# Side-chain replacements in a minibinder against a recombinase

The target was a recombinase from Gammaproteobacteria.

Target sequence: MDYEEYELLVEQQRVKNNQLLEQFESHLKGEKLSEKTVSKHLNNLDFYVNHYLLYEEIIEPQNGGVEEIGYFFEGWFPRKAMWSSPESVKATITVLKKFYKYLLSQGLVSLSQYSELLEVIKENKYEWTSYYQPMESGW

Starting binder: GMTPEEIEAAYYEALQAAGIYAQVLLVRGKGATPEEAAKYLELLTLVDEYLEQIPPSILSNPANRRFFRVYRKKRERRAKRVLS

Folding the sequences together gives this model.
């Protein structure tokens, strides 16, 4: 098995992810959010599902809602996103909660998975934002 | 010997190679043959060898330590799936 087959599999998943993101975008517009807010939400969500979940793995969005959230905010986001900040952590948490609630409504995740997501966020949000203290971040 | 820059690059190359190989085996869904398992274990050994050589100046940064810790956990989880 070679890198060409891996790259094909990644692109296949990216196509599926982009289709799901388009459906979610329509959902957000139905909630009467401004175009600017919807665009910002989609950019943050794209970074999670298409950059993080496809970084040297192929993790479907429905499988990315509990353990991967912690790995992202703890390790990957601070290291790989030069622009990351407490504000971007909070903004990304906001859209992840909306997105996984949407996946619940579509039958793609279970109520227990969504409940675990909310508990993980509640228990860790302060810590995840704390990684960007001015002295540690070099602000 | 390798320079610090070469060691860090070797770590990321090994991490990428191991991750890609594991992902291809997992998508195939037929379990690893003895030869595939041996190849995968060889790749994991290289990752760990280079990780042990990461310079202290890199490890002094908490963001780097958290990244290496996270990817060690992810690697261990994936290895269980590939080798089970």
């Amino acid at each position: 098995m070679d890198y060409e087959e891996y790259e094909l599999l990644v692109e296949q998943q990216r196509v599926k992810n982009n289709q799901l993101l388009e459906q979610f975008e329509s959902h957000l517009k139905g909630e009467k959010l401004s175009e600017k807010t919807v665009s910002k939400h989609l950019n943050n969500l794209d970074f999670y599902v298409n950059h993080y979940l496809l970084y040297e793995e192929i993790i479907e969005p429905q499988n990315g809602g509990v353990e991967e959230i912690g790995y992202f905010f703890e390790g990957w986001f601070p290291r790989k996103a030069m622009w990351s900040s407490p504000e971007s952590v909070k903004a990304t948490i906001t859209v992840l909660k909306k997105f996984y609630k949407y996946l619940l409504s579509q039958g793609l995740v279970s109520l227990s998975q969504y409940s675990e997501l909310l508990e993980v966020i509640k228990e860790n949000k302060y810590e995840w934002t704390s990684y960007y203290q001015p002295m540690e971040s070099g602000w | 010997g390798m320079t610090p820059e070469e060691i860090e690059a070797a770590y990321y190359e090994a991490l990428q190679a191991a991750g890609i190989y594991a992902q291809v085996l997992l998508v195939r869904g037929k379990g690893a043959t003895p030869e595939e398992a041996a190849k995968y274990l060889e790749l994991l050994t290289l990752v760990d060898e280079y990780l042990e050589q990461i310079p202290p100046s890199i490890l002094s940064n908490p963001a780097n330590r958290r990244f290496f810790r996270v990817y060690r956990k992810k690697r261990e989880r994936r290895a269980k799936r590939v080798l089970s």

Every structure and outcome here was computed by a prediction model, and none was measured in the laboratory.

## A17R and R78K

In the starting binder, Ala17 of helix 1 grazed target Tyr3, while Arg78 of helix 4 formed a salt bridge with target Glu57 and a hydrogen bond to the Glu56 backbone. On this prediction, A17R with R78K would leave binding about the same, so the start remained the running best. Arg17 found no lasting partner, and Lys78 kept the salt bridge without the hydrogen bond, suggesting that charge mattered most at position 78.

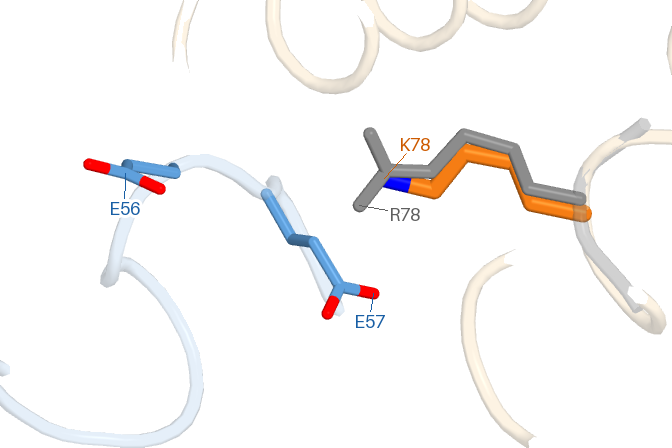
R78K beside target Glu56 and Glu57, with the old side chain gray, the new one orange and target residues blue. Here and below, any dashes link polar atoms that lie close in one sampled model; the description keeps to bonds found in a majority of the models.

## R69K and K74R

On binder helix 4, Arg69 paired with target Glu74, and Lys74 bridged target Glu57 and Glu68, hydrogen-bonded to Tyr52 and lay against Tyr71. With R69K and K74R in place, predicted binding was weaker than for the running best. Arg74 retained the lysine's partners, whereas the shorter Lys69 lost its salt bridge, which seems the likelier cost.

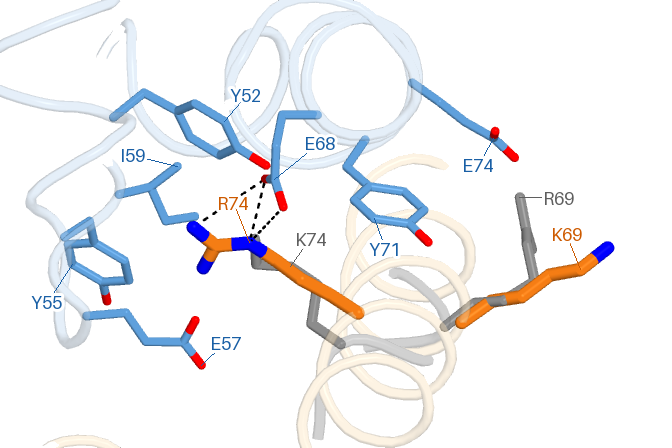
K74R and R69K with target Tyr52, Glu57, Glu68, Tyr71 and Glu74.

## R66W and F67D

Binder Arg66, also on helix 4, hydrogen-bonded to the target's Glu74 backbone and touched Tyr131. Its neighbor Phe67 nestled against target Gly75, Trp76, Arg79 and Lys80. The R66W/F67D form performed far worse than the running best in the prediction. It could not be placed reliably, plausibly because a charge in the phenyl ring's niche is costly, though the bulky tryptophan may have contributed.

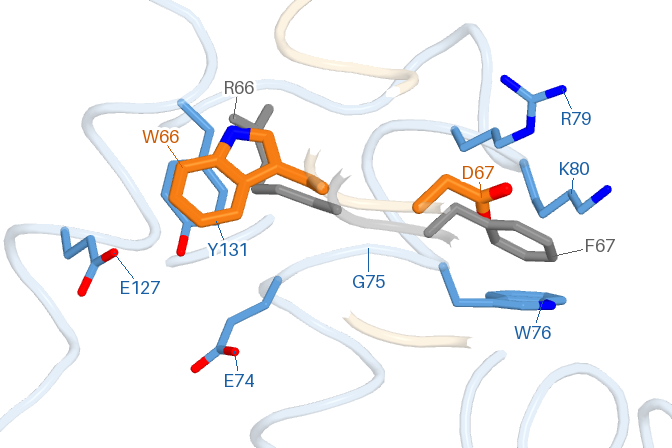
R66W and F67D with target Glu74, Gly75, Trp76, Arg79, Lys80 and Tyr131.

## I20D and K74R

This variant combined K74R, at the site between target Glu57 and Glu68, with a replacement of binder Ile20, which rested on target Tyr3 and Tyr6 from helix 1. Computed binding after I20D and K74R was far weaker. No dependable arrangement emerged. Aspartate probably suited this aromatic patch in acidic surroundings poorly, although neither replacement was tested alone.

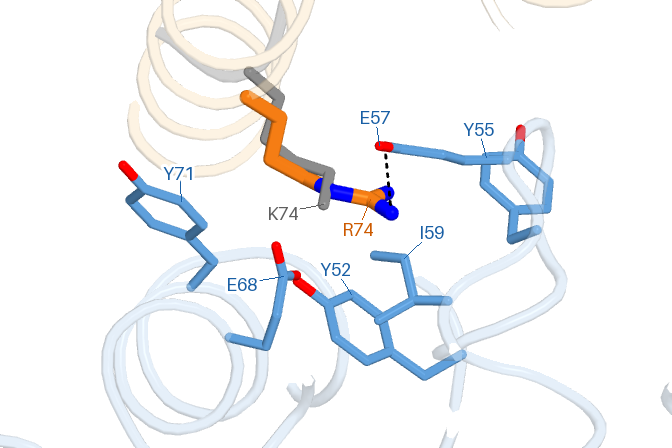
K74R among target Tyr52, Glu57, Glu68 and Tyr71.

## Q23K and R78E

Binder Gln23, on helix 1, lay against target Tyr6, Glu57 and Ile58, and binder Arg78 paired with that same glutamate. The prediction was that Q23K with R78E would weaken binding. Lys23 only brushed Ile58, and Glu78 held no stable contact. Lost packing and a negative charge facing Glu57 could both account for this.

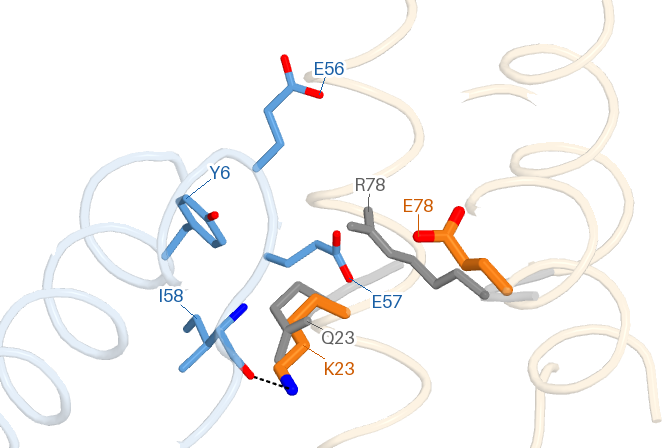
Q23K and R78E with target Tyr6, Glu56, Glu57 and Ile58.

## R77L and R78F

On binder helix 4, Arg77 formed salt bridges with target Glu57, Glu67 and Glu68, while Arg78 engaged Glu57 and the Glu56 backbone. With R77L and R78F in place, modelled binding was far weaker than for the running best. The binder's placement became uncertain, presumably because hydrophobic side chains left the acidic cluster without these countercharges.

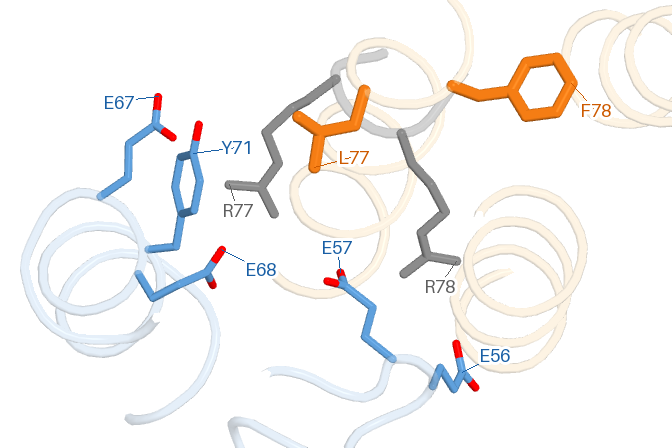
R77L and R78F, laid onto the earlier design's pose, near target Glu56, Glu57, Glu67 and Glu68.

## E8P and N64S

Target Arg79 was held by a salt bridge from binder Glu8 on helix 1 and a hydrogen bond from Asn64 on helix 4. The E8P/N64S form was predicted to perform far worse than the running best. Neither new residue kept hold of the target, and binder Arg66 and Arg78 lost their hydrogen bonds to its backbone. Releasing Arg79 probably hurt, and proline may also have disturbed the helix.

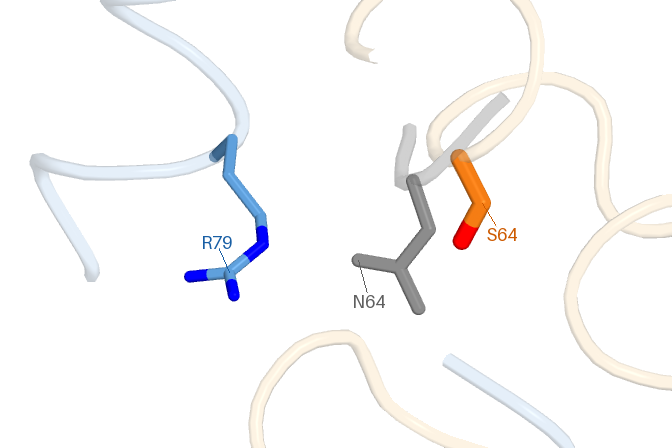
N64S beside target Arg79.

## A63D and Y71F

On binder helix 4, Ala63 only skimmed target Arg79, and Tyr71 leaned on target Tyr55 and Trp76. Predicted binding after A63D and Y71F was stronger, and this variant became the running best. Asp63 settled against target Pro78, while Phe71 kept the aromatic contacts. The added packing or the removal of a hydroxyl from a hydrophobic spot may have helped, but the two could not be separated.

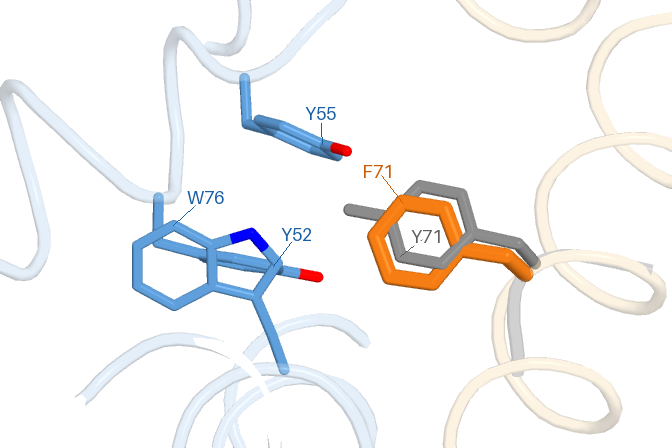
Y71F with target Tyr52, Tyr55 and Trp76.

## K30E and L51E

Neither binder Lys30, in a loop, nor Leu51, on helix 2, touched the target consistently. On this prediction, K30E with L51E would make binding stronger, and both were carried forward. The glutamates made no lasting contact either, but binder Tyr12 switched from target Arg79 to Tyr55, and binder Gln23 gained a hydrogen bond to the target's Ile58 backbone. The contacts offer no direct explanation for the gain.

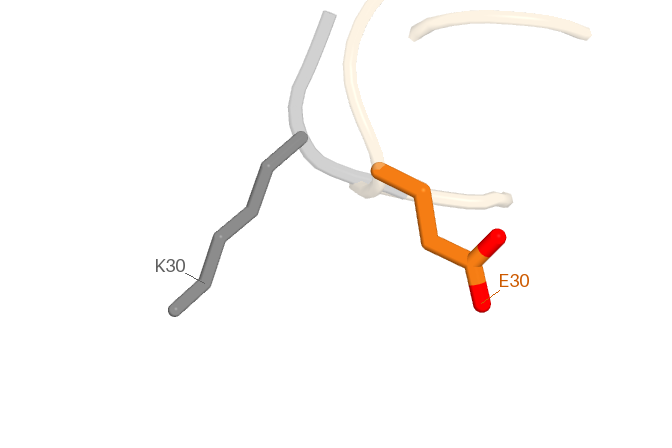
K30E, with the old binder laid onto the new pose and no target residue close enough to draw.

## L15H and I20M

Along binder helix 1, Leu15 now lay against target Glu56, and Ile20 against target Met1 and Tyr6. With L15H and I20M in place, binding was expected to be weaker than for the running best. His15 hydrogen-bonded to Glu56 and Met20 touched target Tyr3 and Tyr6, while binder Tyr12 returned from target Tyr55 to Arg79. These exchanges do not clearly explain the loss.

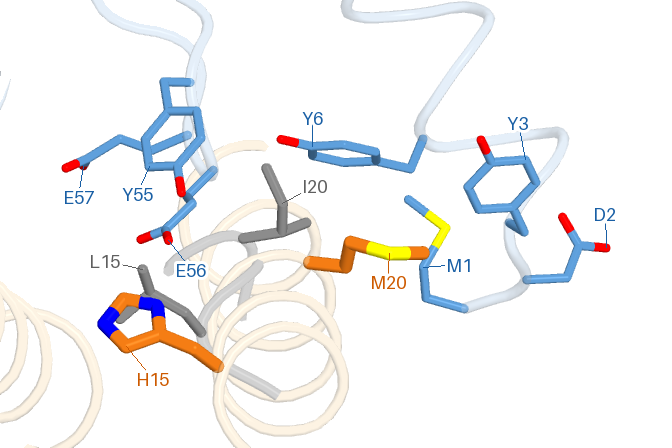
I20M and L15H with target Met1, Tyr3, Tyr6 and Glu56.

## L15D and V70A

Binder Leu15 contacted target Glu56, and Val70 on helix 4 fitted against target Tyr71, Glu74 and Gly75. In the model, the L15D/V70A form performed far worse than the running best. The binder shifted, with Asp15 close to the like charge of Glu56 and Ala70 reaching only Glu74. Repulsion and lost packing probably both contributed.

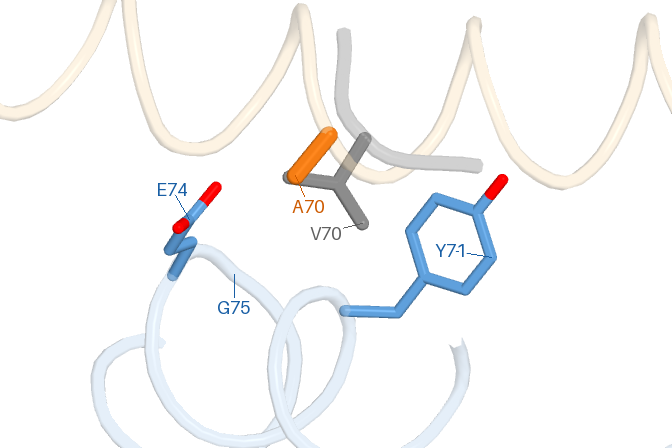
V70A against target Tyr71, Glu74 and Gly75.

## E8K and L15F

Both replacements fell on binder helix 1, where Glu8 paired with target Arg79 and Leu15 met target Glu56. Computed binding after E8K and L15F was weaker. Lys8 touched target Trp139 instead, and Phe15 spread across target Tyr55 and Glu56. The extra packing apparently did not repay the broken salt bridge.

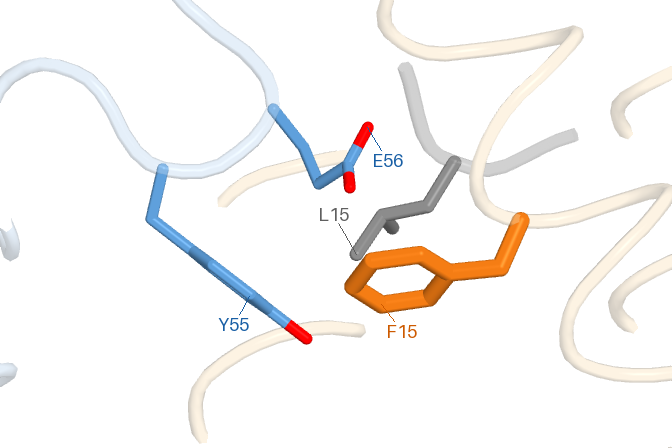
L15F beside target Tyr55 and Glu56.

## F67I and R77H

On binder helix 4, Phe67 lay among target Tyr55, Gly75, Trp76, Arg79 and Lys80, and Arg77 paired with target Glu67. The prediction was that F67I with R77H would make binding far weaker. The pose moved, with Ile67 reaching only target Pro78 and Arg79, and His77 grazing target Glu67 and Tyr71. Isoleucine probably could not fill the ring's place, and a short, mostly neutral histidine is a poor substitute for arginine.

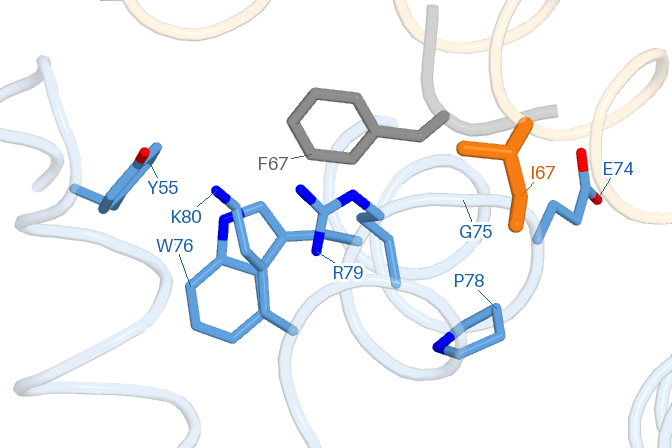
F67I with target Tyr55, Gly75, Trp76, Pro78, Arg79 and Lys80.

## N64D and R66W

From binder helix 4, Asn64 hydrogen-bonded to target Arg79, and Arg66 to the target's Glu74 backbone while touching Tyr131. With N64D and R66W in place, predicted binding was far weaker than for the running best. Asp64 gained a salt bridge to Arg79, but Trp66 kept only the Tyr131 contact. Since both variants carrying R66W fared badly, tryptophan is the likelier cause, though it was never isolated.

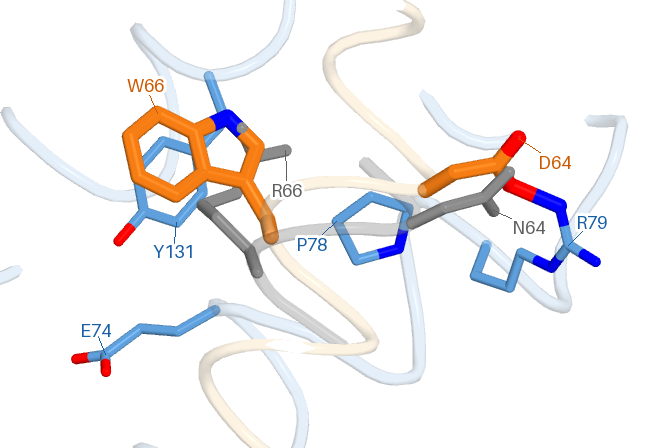
R66W and N64D with target Glu74, Pro78, Arg79 and Tyr131.

## L15K and E76L

Binder Leu15 still rested on target Glu56, whereas Glu76 on helix 4 had no regular target partner. The L15K/E76L form was predicted to perform better than the running best and took its place. Lys15 kept the packing and added a salt bridge to Glu56 and a hydrogen bond to target Tyr55, while binder Tyr12 returned to target Arg79. Leu76 remained unengaged, so the new charge pair is the more plausible, if unproven, explanation.

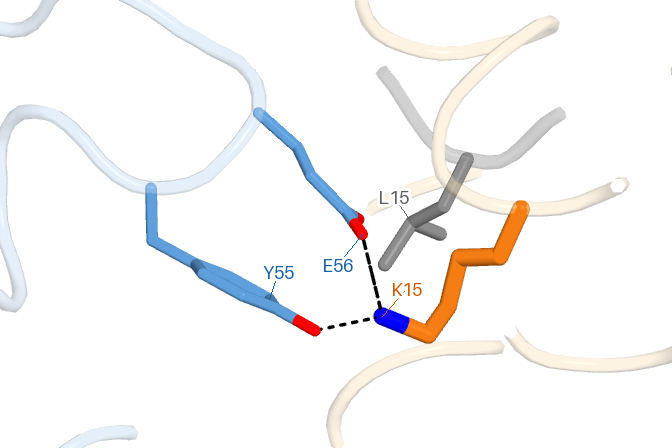
L15K beside target Tyr55 and Glu56.

## E8M and R66K

In the new running best, binder Glu8 paired with target Arg79, and binder Arg66 lay along target Glu74 and Tyr131. Modelled binding after E8M and R66K was far weaker. Met8 touched target Trp139, and Lys66 left Glu74 for a salt bridge with target Glu127 and a hydrogen bond to Tyr131. These gains seemingly could not replace the original contacts at Arg79 and Glu74.

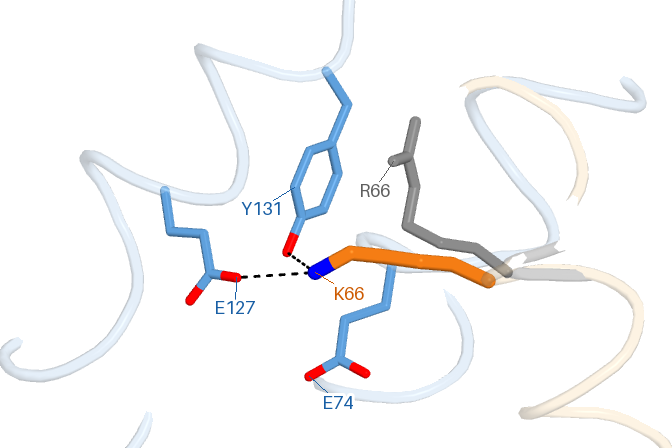
R66K with target Glu74, Glu127 and Tyr131.

## V27E and D63A

Binder Val27, on helix 1, sat against target Leu9, and Asp63, on helix 4, against target Pro78. On this prediction, V27E with D63A would make binding weaker. Each new side chain made only glancing contact with its partner. Glutamate probably matched leucine poorly, and alanine may have been too short to reach the proline well.

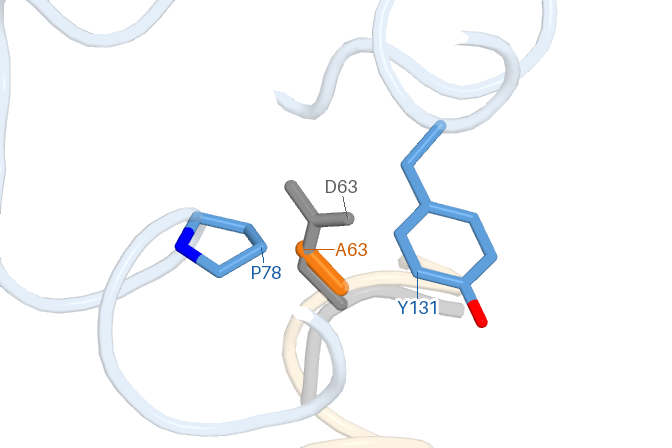
D63A near target Pro78 and Tyr131.

## S60W and F67D

Binder Ser60, on helix 3, had no persistent contact, while Phe67 pressed against target Gly75, Arg79 and Lys80. With S60W and F67D in place, computed binding was far weaker than for the running best. As with the earlier F67D variant, no reliable pose was found, which points toward the aspartate without clearing Trp60.

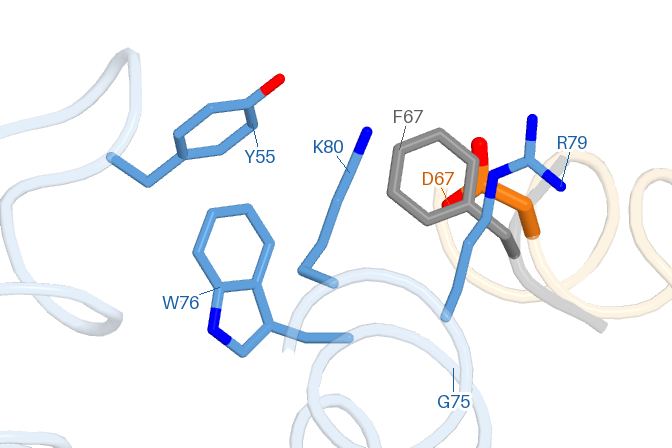
F67D among target Tyr55, Gly75, Trp76, Arg79 and Lys80.

## Q23Y and D63W

Binder Gln23 touched target Tyr6, Glu57 and Ile58 and hydrogen-bonded to the Ile58 backbone, while binder Asp63 met target Pro78. The Q23Y/D63W form performed worse than the running best in the prediction. Tyr23 preserved the packing but not the hydrogen bond, and Trp63 reached target Tyr132 as well as Pro78. Binder helix 1 lost contacts with target Asp2 and Glu5, so the larger rings may have disturbed the fit.

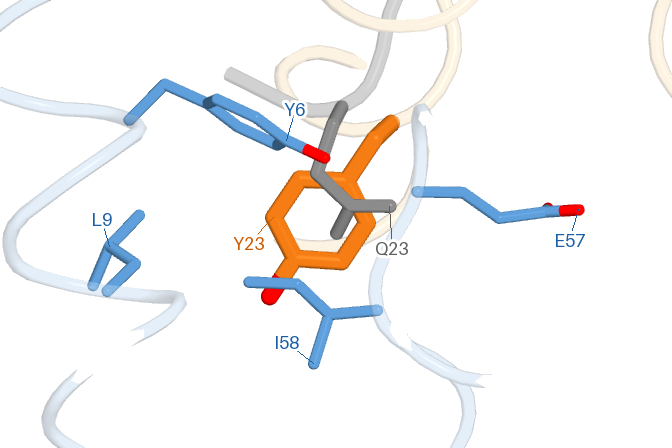
Q23Y with target Tyr6, Leu9, Glu57 and Ile58.

## The final design: L15K, K30E, L51E, A63D, Y71F and E76L

The best design overall carried these six replacements and ranked far above the start, with a confidently predicted interface.

Final sequence: GMTPEEIEAAYYEAKQAAGIYAQVLLVRGEGATPEEAAKYLELLTLVDEYEEQIPPSILSNPDNRRFFRVFRKKRLRRAKRVLS

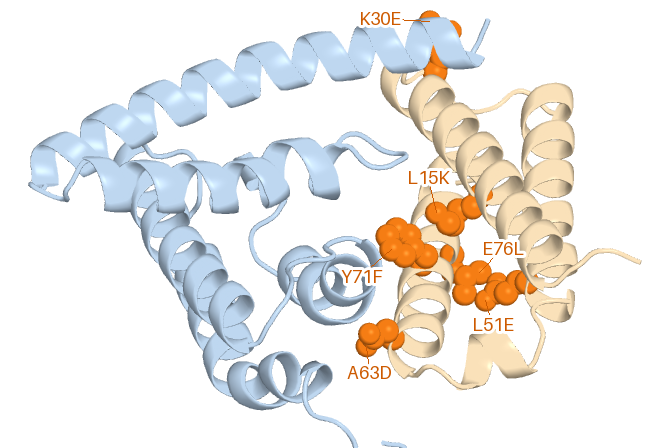
The final complex, with the target pale blue, the binder pale orange and side chains that differ from the start as orange spheres.

The predictions favored a binder that met this target with helices 1 and 4 and matched its charges locally. That meant lysine at position 15 opposite target Glu56, and basic side chains at 74, 77 and 78 facing target Glu57, Glu67 and Glu68. Target Arg79 instead called for glutamate at binder position 8, supported by hydrogen bonds from Tyr12 and Asn64.

For packing, they favored phenylalanine at binder positions 67 and 71, valine at 70, and hydrophobic residues at 20, 24 and 27 along the target's N-terminal helix. Binder Gln23, Asp63 and Arg66 also appeared worth keeping, while Glu30, Glu51 and Leu76 had no evident interface role.

Because replacements came in pairs, each preference is an inference. With that caution, the predictions argued against acidic residues at binder positions 15, 20, 27, 67 and 78, large rings at 23, 63 and 66, smaller side chains at 67 and 70, and giving up the salt bridges to target Arg79 or the glutamate cluster.